# Designing a minibinder against CarD

The target was CarD, a bacterial transcription factor that binds RNA polymerase. The site lay mostly on a group of its strands, together with nearby loops and helices, and offered exposed backbone, hydrophobic patches and scattered charges. Every structure and every effect on binding described here was computed by prediction rather than measured.

The target sequence: MFKVGDKVVYPMHGAGVIEAIEEREVLGKKRKYYILRLPLGDMKVMIPLESEQAVGLREVIDEKEIQEVIKILKEPRSNGSGNWNRRYRANLEKMRSGNIYQLAEVVGNLSRREHDQGLSTGERKMLENARQMLISELALARNAEKNQVENMLEKLLA

The starting binder, 83 residues long: QYLSSELYNKLNKAFKKAFRKLKKKGKKKGKSDEDIAIEAAIIALEAAAKLGIPSDLIIHFASSKKNKNNKYFIKLQFVYFEQ

Backbone model:
């Protein structure tokens, strides 16, 4: 159960803040909704409180978890074998999991592949989406500017 | 899950109509575009209720690119999860 002001992650959409909890009558039924503001995409979302678990909402990570993300970004060597479709689906499943460590694996592995071999158009778009979700959570977790986190990632992945 | 393209198009049409109508009234009453969009989305859902709208919808309100056309567009997406 989240409160107004809580920093949360909406899987596939990034990190944001609970701006309000409002009761609204929708389709004849009174329900309470989280009103979530997501800077990524300049988006506002109405999420029924009852859908919290199905959506996969979670709190943003803490500093210990950030250090683990940093370790993952420095050491990525996941299995990139198989055809393009299998690799793409595996990465997409990691992104959909809502697991920050799996997201970090996607970012690290695709970034390294870009430097070593290059990426397909689909993989480049996936990398950019994954980077932006990761940046959104890290920035919010540390109360840092987006560009500060972007600079940190560039150094870790160089 | 996203709604079908046909259902989404009908909802989007109803939303835009309701949004324009409410924006006229809302401007006189000082309502923000975001508040108007929430009300318009609810009206659009009720207008399409007999088409089998899931009751546990999540509604995304994304703003348009402001720097390109100097216009505010609020884009809706409707998401639901099967139980």
């Amino acid at each position: 159960m989240f409160k107004v002001g809580d920093k949360v992650v909406y899987p596939m959409h990034g990190a944001g803040v609970i701006e309000a909890i409002e009761e609204r009558e929708v389709l004849g039924k009174k329900r309470k909704y989280y009103i979530l503001r997501l800077p990524l995409g300049d988006m506002k979302v109405m999420i029924p409180l009852e859908s919290e678990q199905a959506v996969g909402l979670r709190e943003v990570i803490d500093e210990k978890e950030i250090q683990e993300v940093i370790k993952i970004l420095k050491e990525p060597r996941s299995n990139g074998s198989g055809n393009w479709n299998r690799r793409y689906r595996a990465n997409l499943e990691k992104m959909r999991s809502g697991n920050i460590y799996q997201l970090a694996e996607v970012v690290g592995n695709l970034s390294r592949r870009e430097h070593d071999q290059g990426l397909s158009t689909g993989e480049r778009k996936m990398l950019e989406n994954a980077r932006q979700m990761l940046i959104s959570e890290l920035a919010l977790a540390r109360n840092a500017e987006k560009n500060q986190v972007e600079n940190m990632l560039e150094k870790l992945l160089a | 899950q996203y709604l079908s393209s046909e259902l989404y198009n009908k909802l989007n049409k109803a939303f835009k109509k309701a949004f324009r109508k409410l924006k006229k009234k809302g401007k006189k009453k000082g309502k923000s575009d975001e508040d108007i969009a929430i009300e318009a989305a609810i009206i659009a859902l009720e207008a399409a209720a007999k088409l089998g709208i899931p009751s546990d919808l999540i509604i995304h309100f994304a703003s348009s690119k402001k720097n390109k056309n100097n216009k505010y567009f609020i884009k809706l997406q409707f998401v639901y999860f099967e139980q």

In the starting model, the binder's first strand paired with the target through backbone hydrogen bonds, I59 to target M46 and F61 to target K44. Its second helix lay alongside, reaching target R24, V26 and L27. This design served as the current lead when the trials began.

## 1. E39R and L57Q

With E39R in the second helix and L57Q in a loop, the design ranked far worse. It could no longer be placed reliably on the target. E39 had only grazed target R24, and L57 target M46 and P48. An arginine facing R24 may have been repelled, but the two substitutions could not be separated.

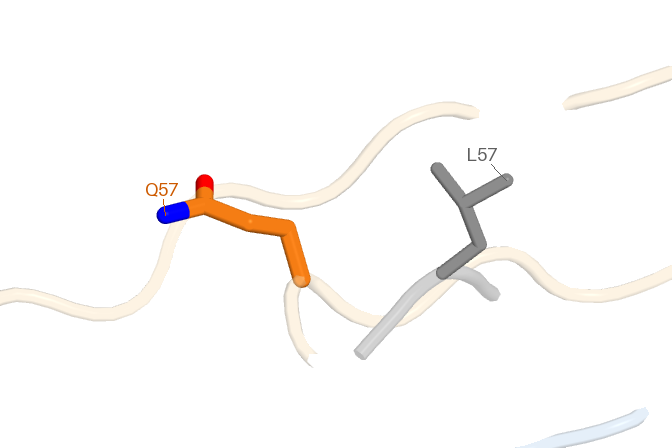
L57Q, with the variant laid onto the earlier pose, the old side chain gray and the new orange; target residues, blue elsewhere, are too distant to appear. Here and below, any dashes link polar atoms that lie close in one sampled model; a bond that most other predictions lack is treated as absent in the text.

## 2. F61I and S63F

The first-strand substitutions F61I and S63F ranked better and became the current lead. I61 kept the backbone hydrogen bond to target K44, though it gave up the ring's packing on target K44 and M46. Position 63 now bonded to target D42 backbone to backbone. Longer strand pairing plausibly helped, though neither substitution was tested alone.

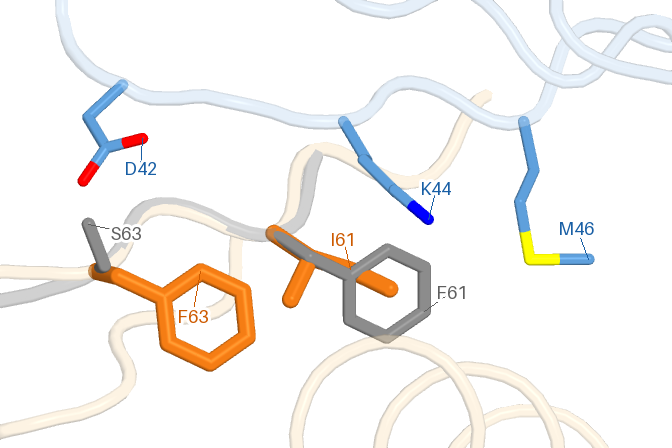
F61I and S63F beside target D42, K44 and M46.

## 3. I58M and H60F

Combining I58M and H60F on the same strand ranked far worse. I58 had rested on target I47 and V55, while H60 had touched target Y10, M43 and V45. The new residues instead met target R31 and V26, respectively, and the helix lost contacts with target R24 and L27. The strand had apparently left its usual seat.

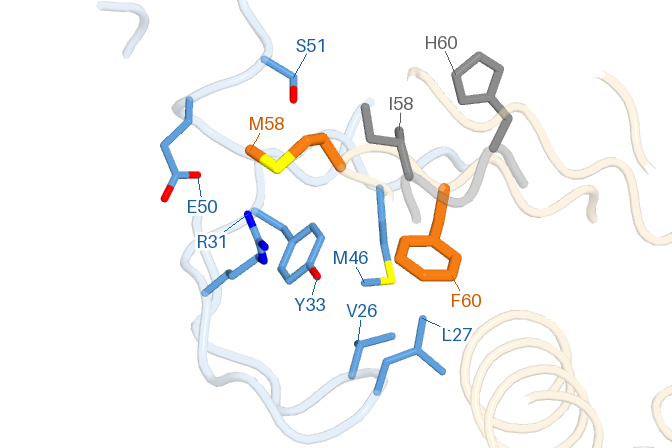
I58M and H60F near target V26, R31 and Y33, with the old binder laid onto the new pose.

## 4. E39W and I59W

Two tryptophans, E39W in the helix and I59W in the strand, gave a design that ranked far worse. No trustworthy pose emerged. E39 had lain just within reach of target R24, whereas I59 had both packed against target M46 and bonded to its backbone. Either large ring might have crowded the interface.

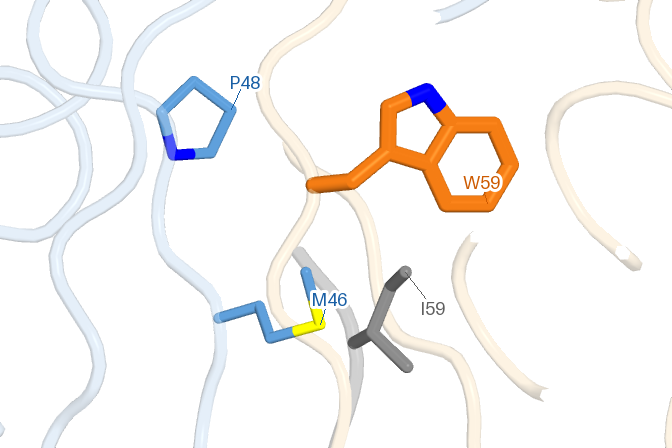
I59W near target M46 and P48, with the variant laid onto the earlier pose.

## 5. E34T and E46I

The helix substitutions E34T and E46I ranked far worse. The model gave no dependable placement. E34 had formed salt bridges with target R37 and K44, and E46 had touched target V26 and hydrogen-bonded to the backbone of target L27. Removing both carboxylates may have loosened the helix at two separate points.

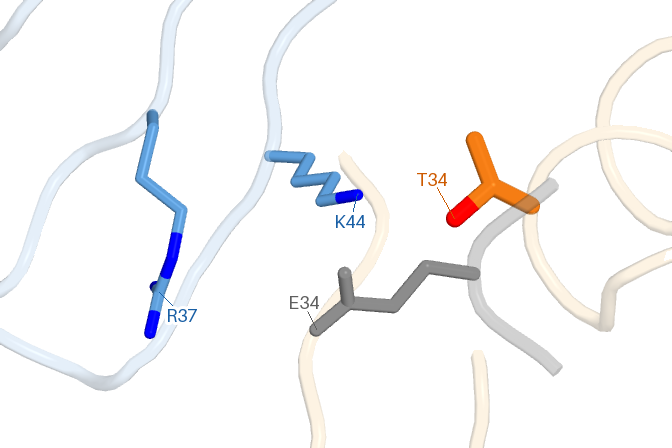
E34T beside target R37 and K44.

## 6. I38T and F81M

Pairing I38T in the helix with F81M near the C-terminus left the ranking about the same. The smaller threonine lost the isoleucine's packing on target I35 and M46. M81 covered target A54 and V55 as the phenylalanine had, and binder K50 picked up target L27. The current lead stayed in place.

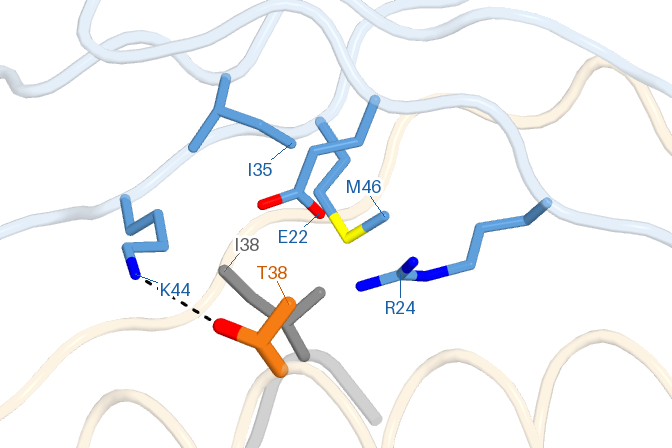
I38T among target E22, I35, K44 and M46.

## 7. H60F and F81A

H60F in the strand, together with F81A in the terminal loop, ranked worse. F60 still touched target Y10 and V45, but lost the hydrogen bond to Y10 and the contact with target M43. The short A81 let go of target A54 and V55. The pose moved, and binder I59 stopped packing on target M46, although binder Q77 gained a hydrogen bond to target Y10.

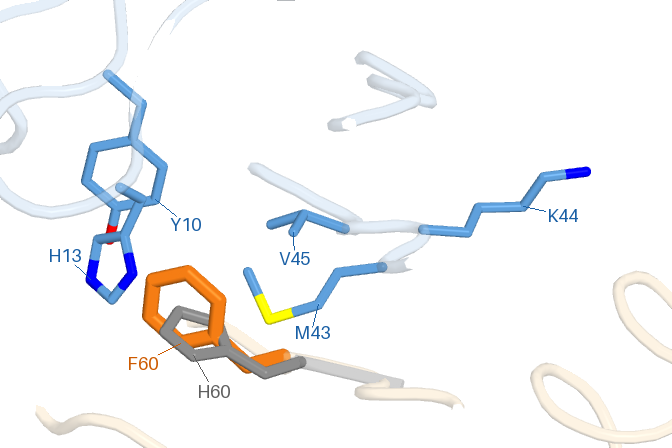
H60F beside target Y10, H13, M43 and V45.

## 8. I38K

On its own, the helix substitution I38K ranked better and was carried forward. The lysine preserved packing on target I35 and M46 and added a salt bridge to target E22, despite the like charge of target R24 nearby. Binder I42 also gained target Y33. Lysine probably suited this spot because its hydrocarbon stem could cover the hydrophobic patch while its charged tip reached the acid.

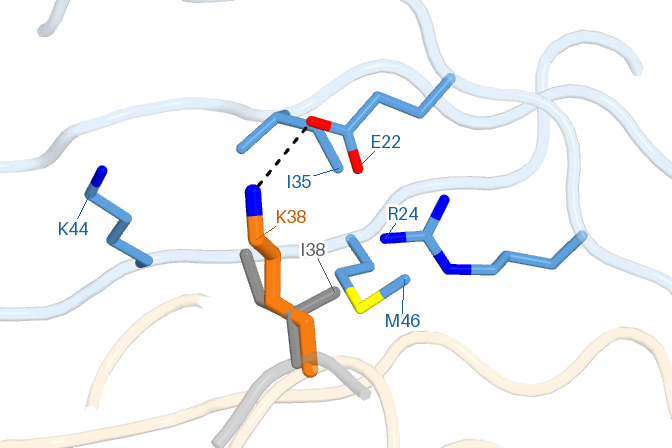
I38K among target E22, R24, I35 and M46.

## 9. E34D and F63L

The design with E34D in the helix and F63L in the strand ranked worse. The shorter aspartate retained the salt bridge to target K44. L63, however, lost the backbone bond to target D42, and contacts with target H13 and L27 disappeared elsewhere. Fraying at the end of the strand was one possible cause.

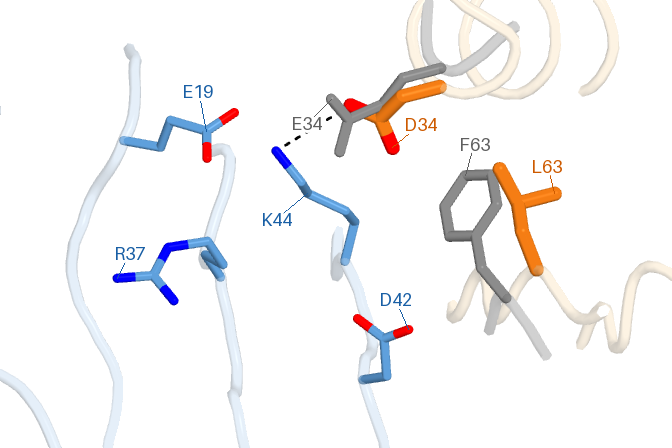
E34D and F63L near target E19, D42 and K44.

## 10. H60F and V79P

When H60F was paired with the loop substitution V79P, the design ranked better and took over as the current lead. F60 lacked the histidine's hydrogen bond to target Y10, yet kept the packing on target Y10, H13, M43 and V45, a largely aromatic and hydrophobic surface. P79 reached target A54, where the valine had made no lasting contact. H60F had now met three partners with differing results, so its own contribution remained uncertain.

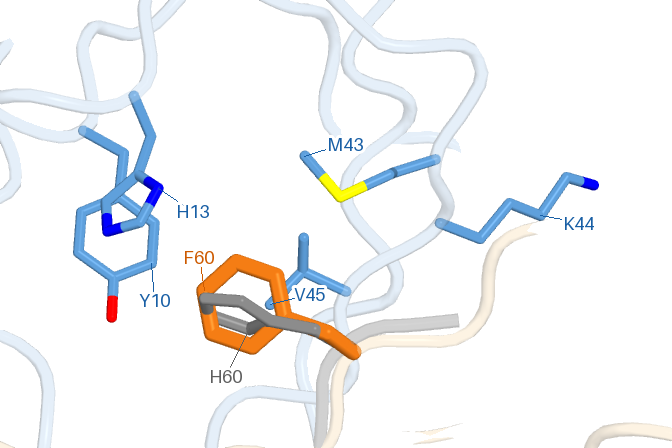
H60F beside target Y10, H13, M43 and V45.

## 11. I59K and Q77R

Placing I59K in the first strand and Q77R in the second ranked far worse. K59 left target M46 for target S51, A54 and V55, while R77, like the glutamine, only brushed target Y10. Binder I61 now bonded to target M46, and binder F63 to target K44. The pairing had thus slipped by two residues, perhaps because lysine was a poor substitute for isoleucine against the methionine.

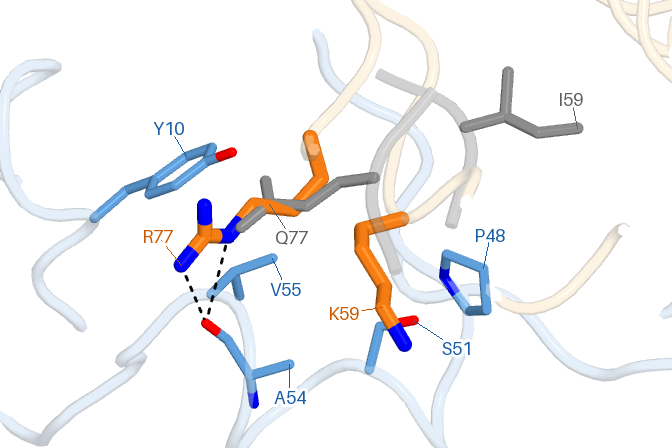
I59K and Q77R near target Y10, S51, A54 and V55, with the old binder laid onto the new pose.

## 12. E39D and A62G

E39D in the helix and A62G in the strand ranked better, and both were kept. D39 formed a salt bridge with target R24, where the glutamate had held no stable contact. G62, like the alanine, only skimmed target D42 and M43. Meanwhile binder F73 settled on target M43 and binder Q77 hydrogen-bonded to target H13. Removing the methyl group may have let the second strand approach, but the credit belonged to the pair.

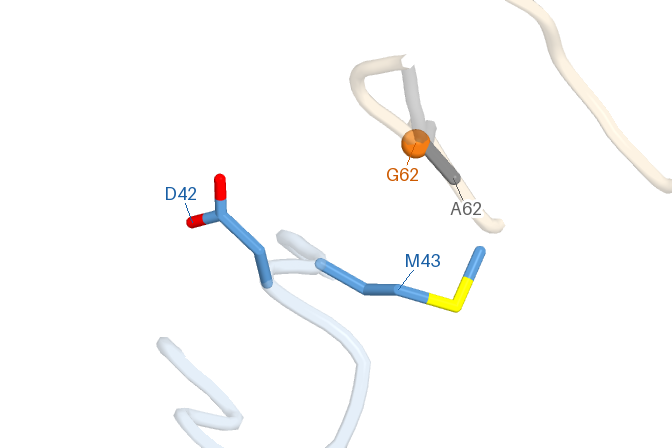
A62G beside target D42 and M43.

## 13. S55E and I58V

The ranking hardly moved with S55E in a loop and I58V in the strand. E55 turned a marginal contact with target R31 into a salt bridge. V58 held on to target Y10 and I47 but no longer reached target V55. The new charge pair brought no net advantage here, and neither substitution was kept.

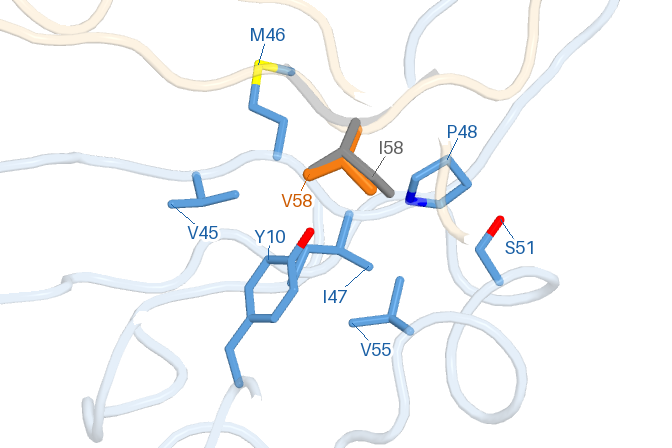
I58V near target Y10, I47 and V55.

## 14. L57F and F73G

A variant carrying L57F in a loop and F73G in the second strand ranked far worse. Position 57 stayed at the fringe, scarcely touching target P48. G73 lost the packing on target M43, and the bond from binder Q77 to target H13 vanished too. Glycine, lacking a side chain and favoring flexibility, may have unsettled that strand.

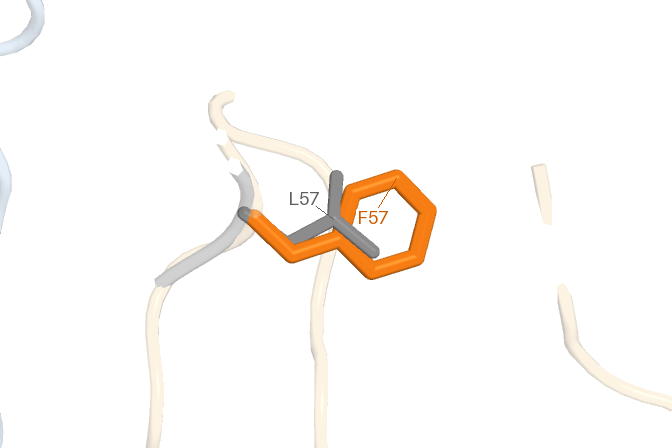
L57F, with no target residue close enough to be drawn.

## 15. I58V

Tested alone, the strand substitution I58V ranked about the same. The valine kept target Y10 but lost target I47 and V55, while binder P79 gained target S51. This position evidently tolerated a smaller branched side chain, and the result suggested that S55E had added little earlier. The current lead retained its isoleucine.

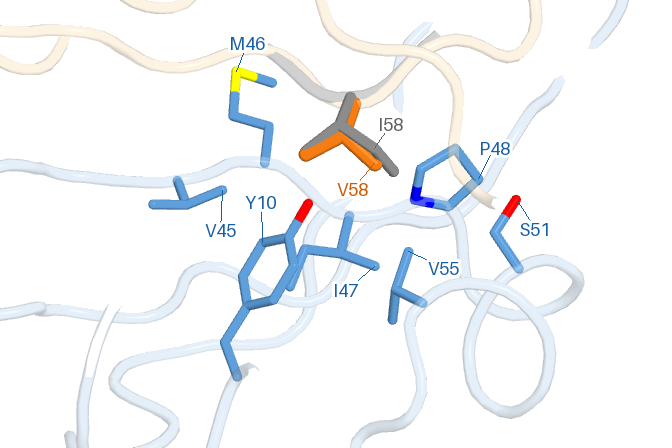
I58V near target Y10, I47 and V55.

## 16. K38I and F81P

Reverting the helix with K38I while adding F81P in the terminal loop ranked far worse. I38 lost the salt bridge to target E22 and only grazed target I35 and M46. P81 gave up the phenylalanine's contact with target R96. Binder I42 also lost target Y33, and binder L45 and E46 lost target V26. The result fitted the lysine's earlier benefit, although the proline may have contributed.

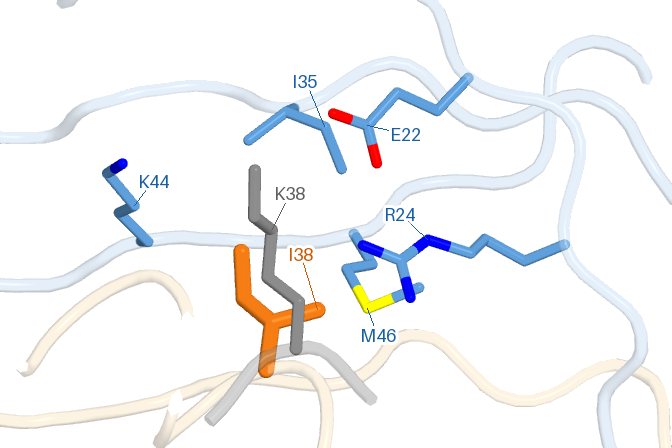
K38I among target E22, R24, I35 and M46.

## 17. K38R and S55R

Two arginines, K38R in the helix and S55R in a loop, ranked far worse. R38 kept the salt bridge to target E22 and the packing on target I35 and M46, but sat near target K44 as well as R24. R55 packed on target V26, close to the positive target R31. Repulsion at either position could have outweighed these contacts.

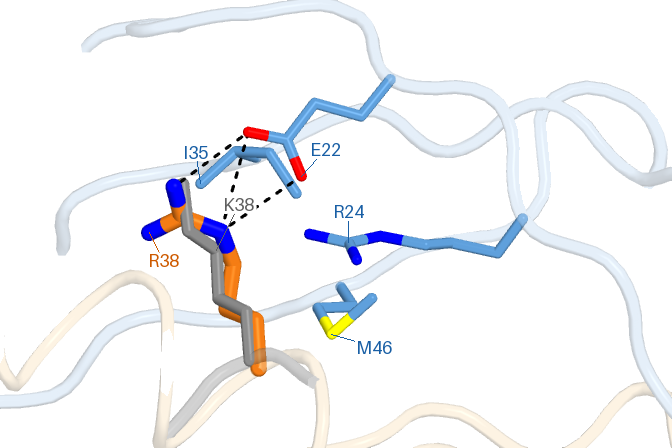
K38R among target E22, R24, I35 and M46.

## The resulting design

The best design came from trial 12 and carried I38K, E39D, H60F, F61I, A62G, S63F and V79P. It ranked far better than the start, with a confidently predicted interface.

Its sequence: QYLSSELYNKLNKAFKKAFRKLKKKGKKKGKSDEDIAKDAAIIALEAAAKLGIPSDLIIFIGFSKKNKNNKYFIKLQFPYFEQ

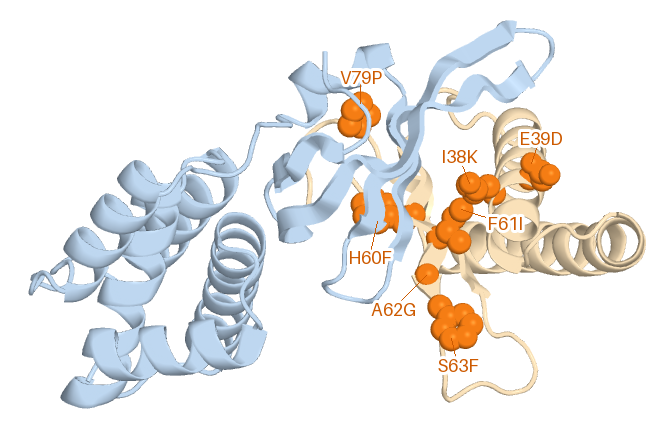
The whole final complex, with the target pale blue, the binder pale orange and side chains that differ from the start as orange spheres.

## What the target wanted from a binder

The predictions favored a binder strand held in register, with I59 and I61 bonded to the backbone of target M46 and K44. They favored a branched hydrophobic residue at binder 58 and a ring at 60, facing target Y10, H13, M43 and V45. From the second strand, F73 covered target M43 and Q77 bonded to target H13.

Along the binder's helix, the preferred pattern was an acid at 34 for target K44, lysine at 38 for target E22, and aspartate at 39 for target R24. Hydrophobic I42 and L45 covered target V26, and E46 bonded to the backbone of target L27. Of all the retained substitutions, only I38K showed its benefit in isolation.

The evidence on what to avoid came from paired substitutions and was therefore less certain. The predictions disfavored arginines beside the target's basic residues, tryptophan or lysine at binder 59, removal of the acids at 34 and 46, and loss of the large hydrophobic side chains at 73 and 81.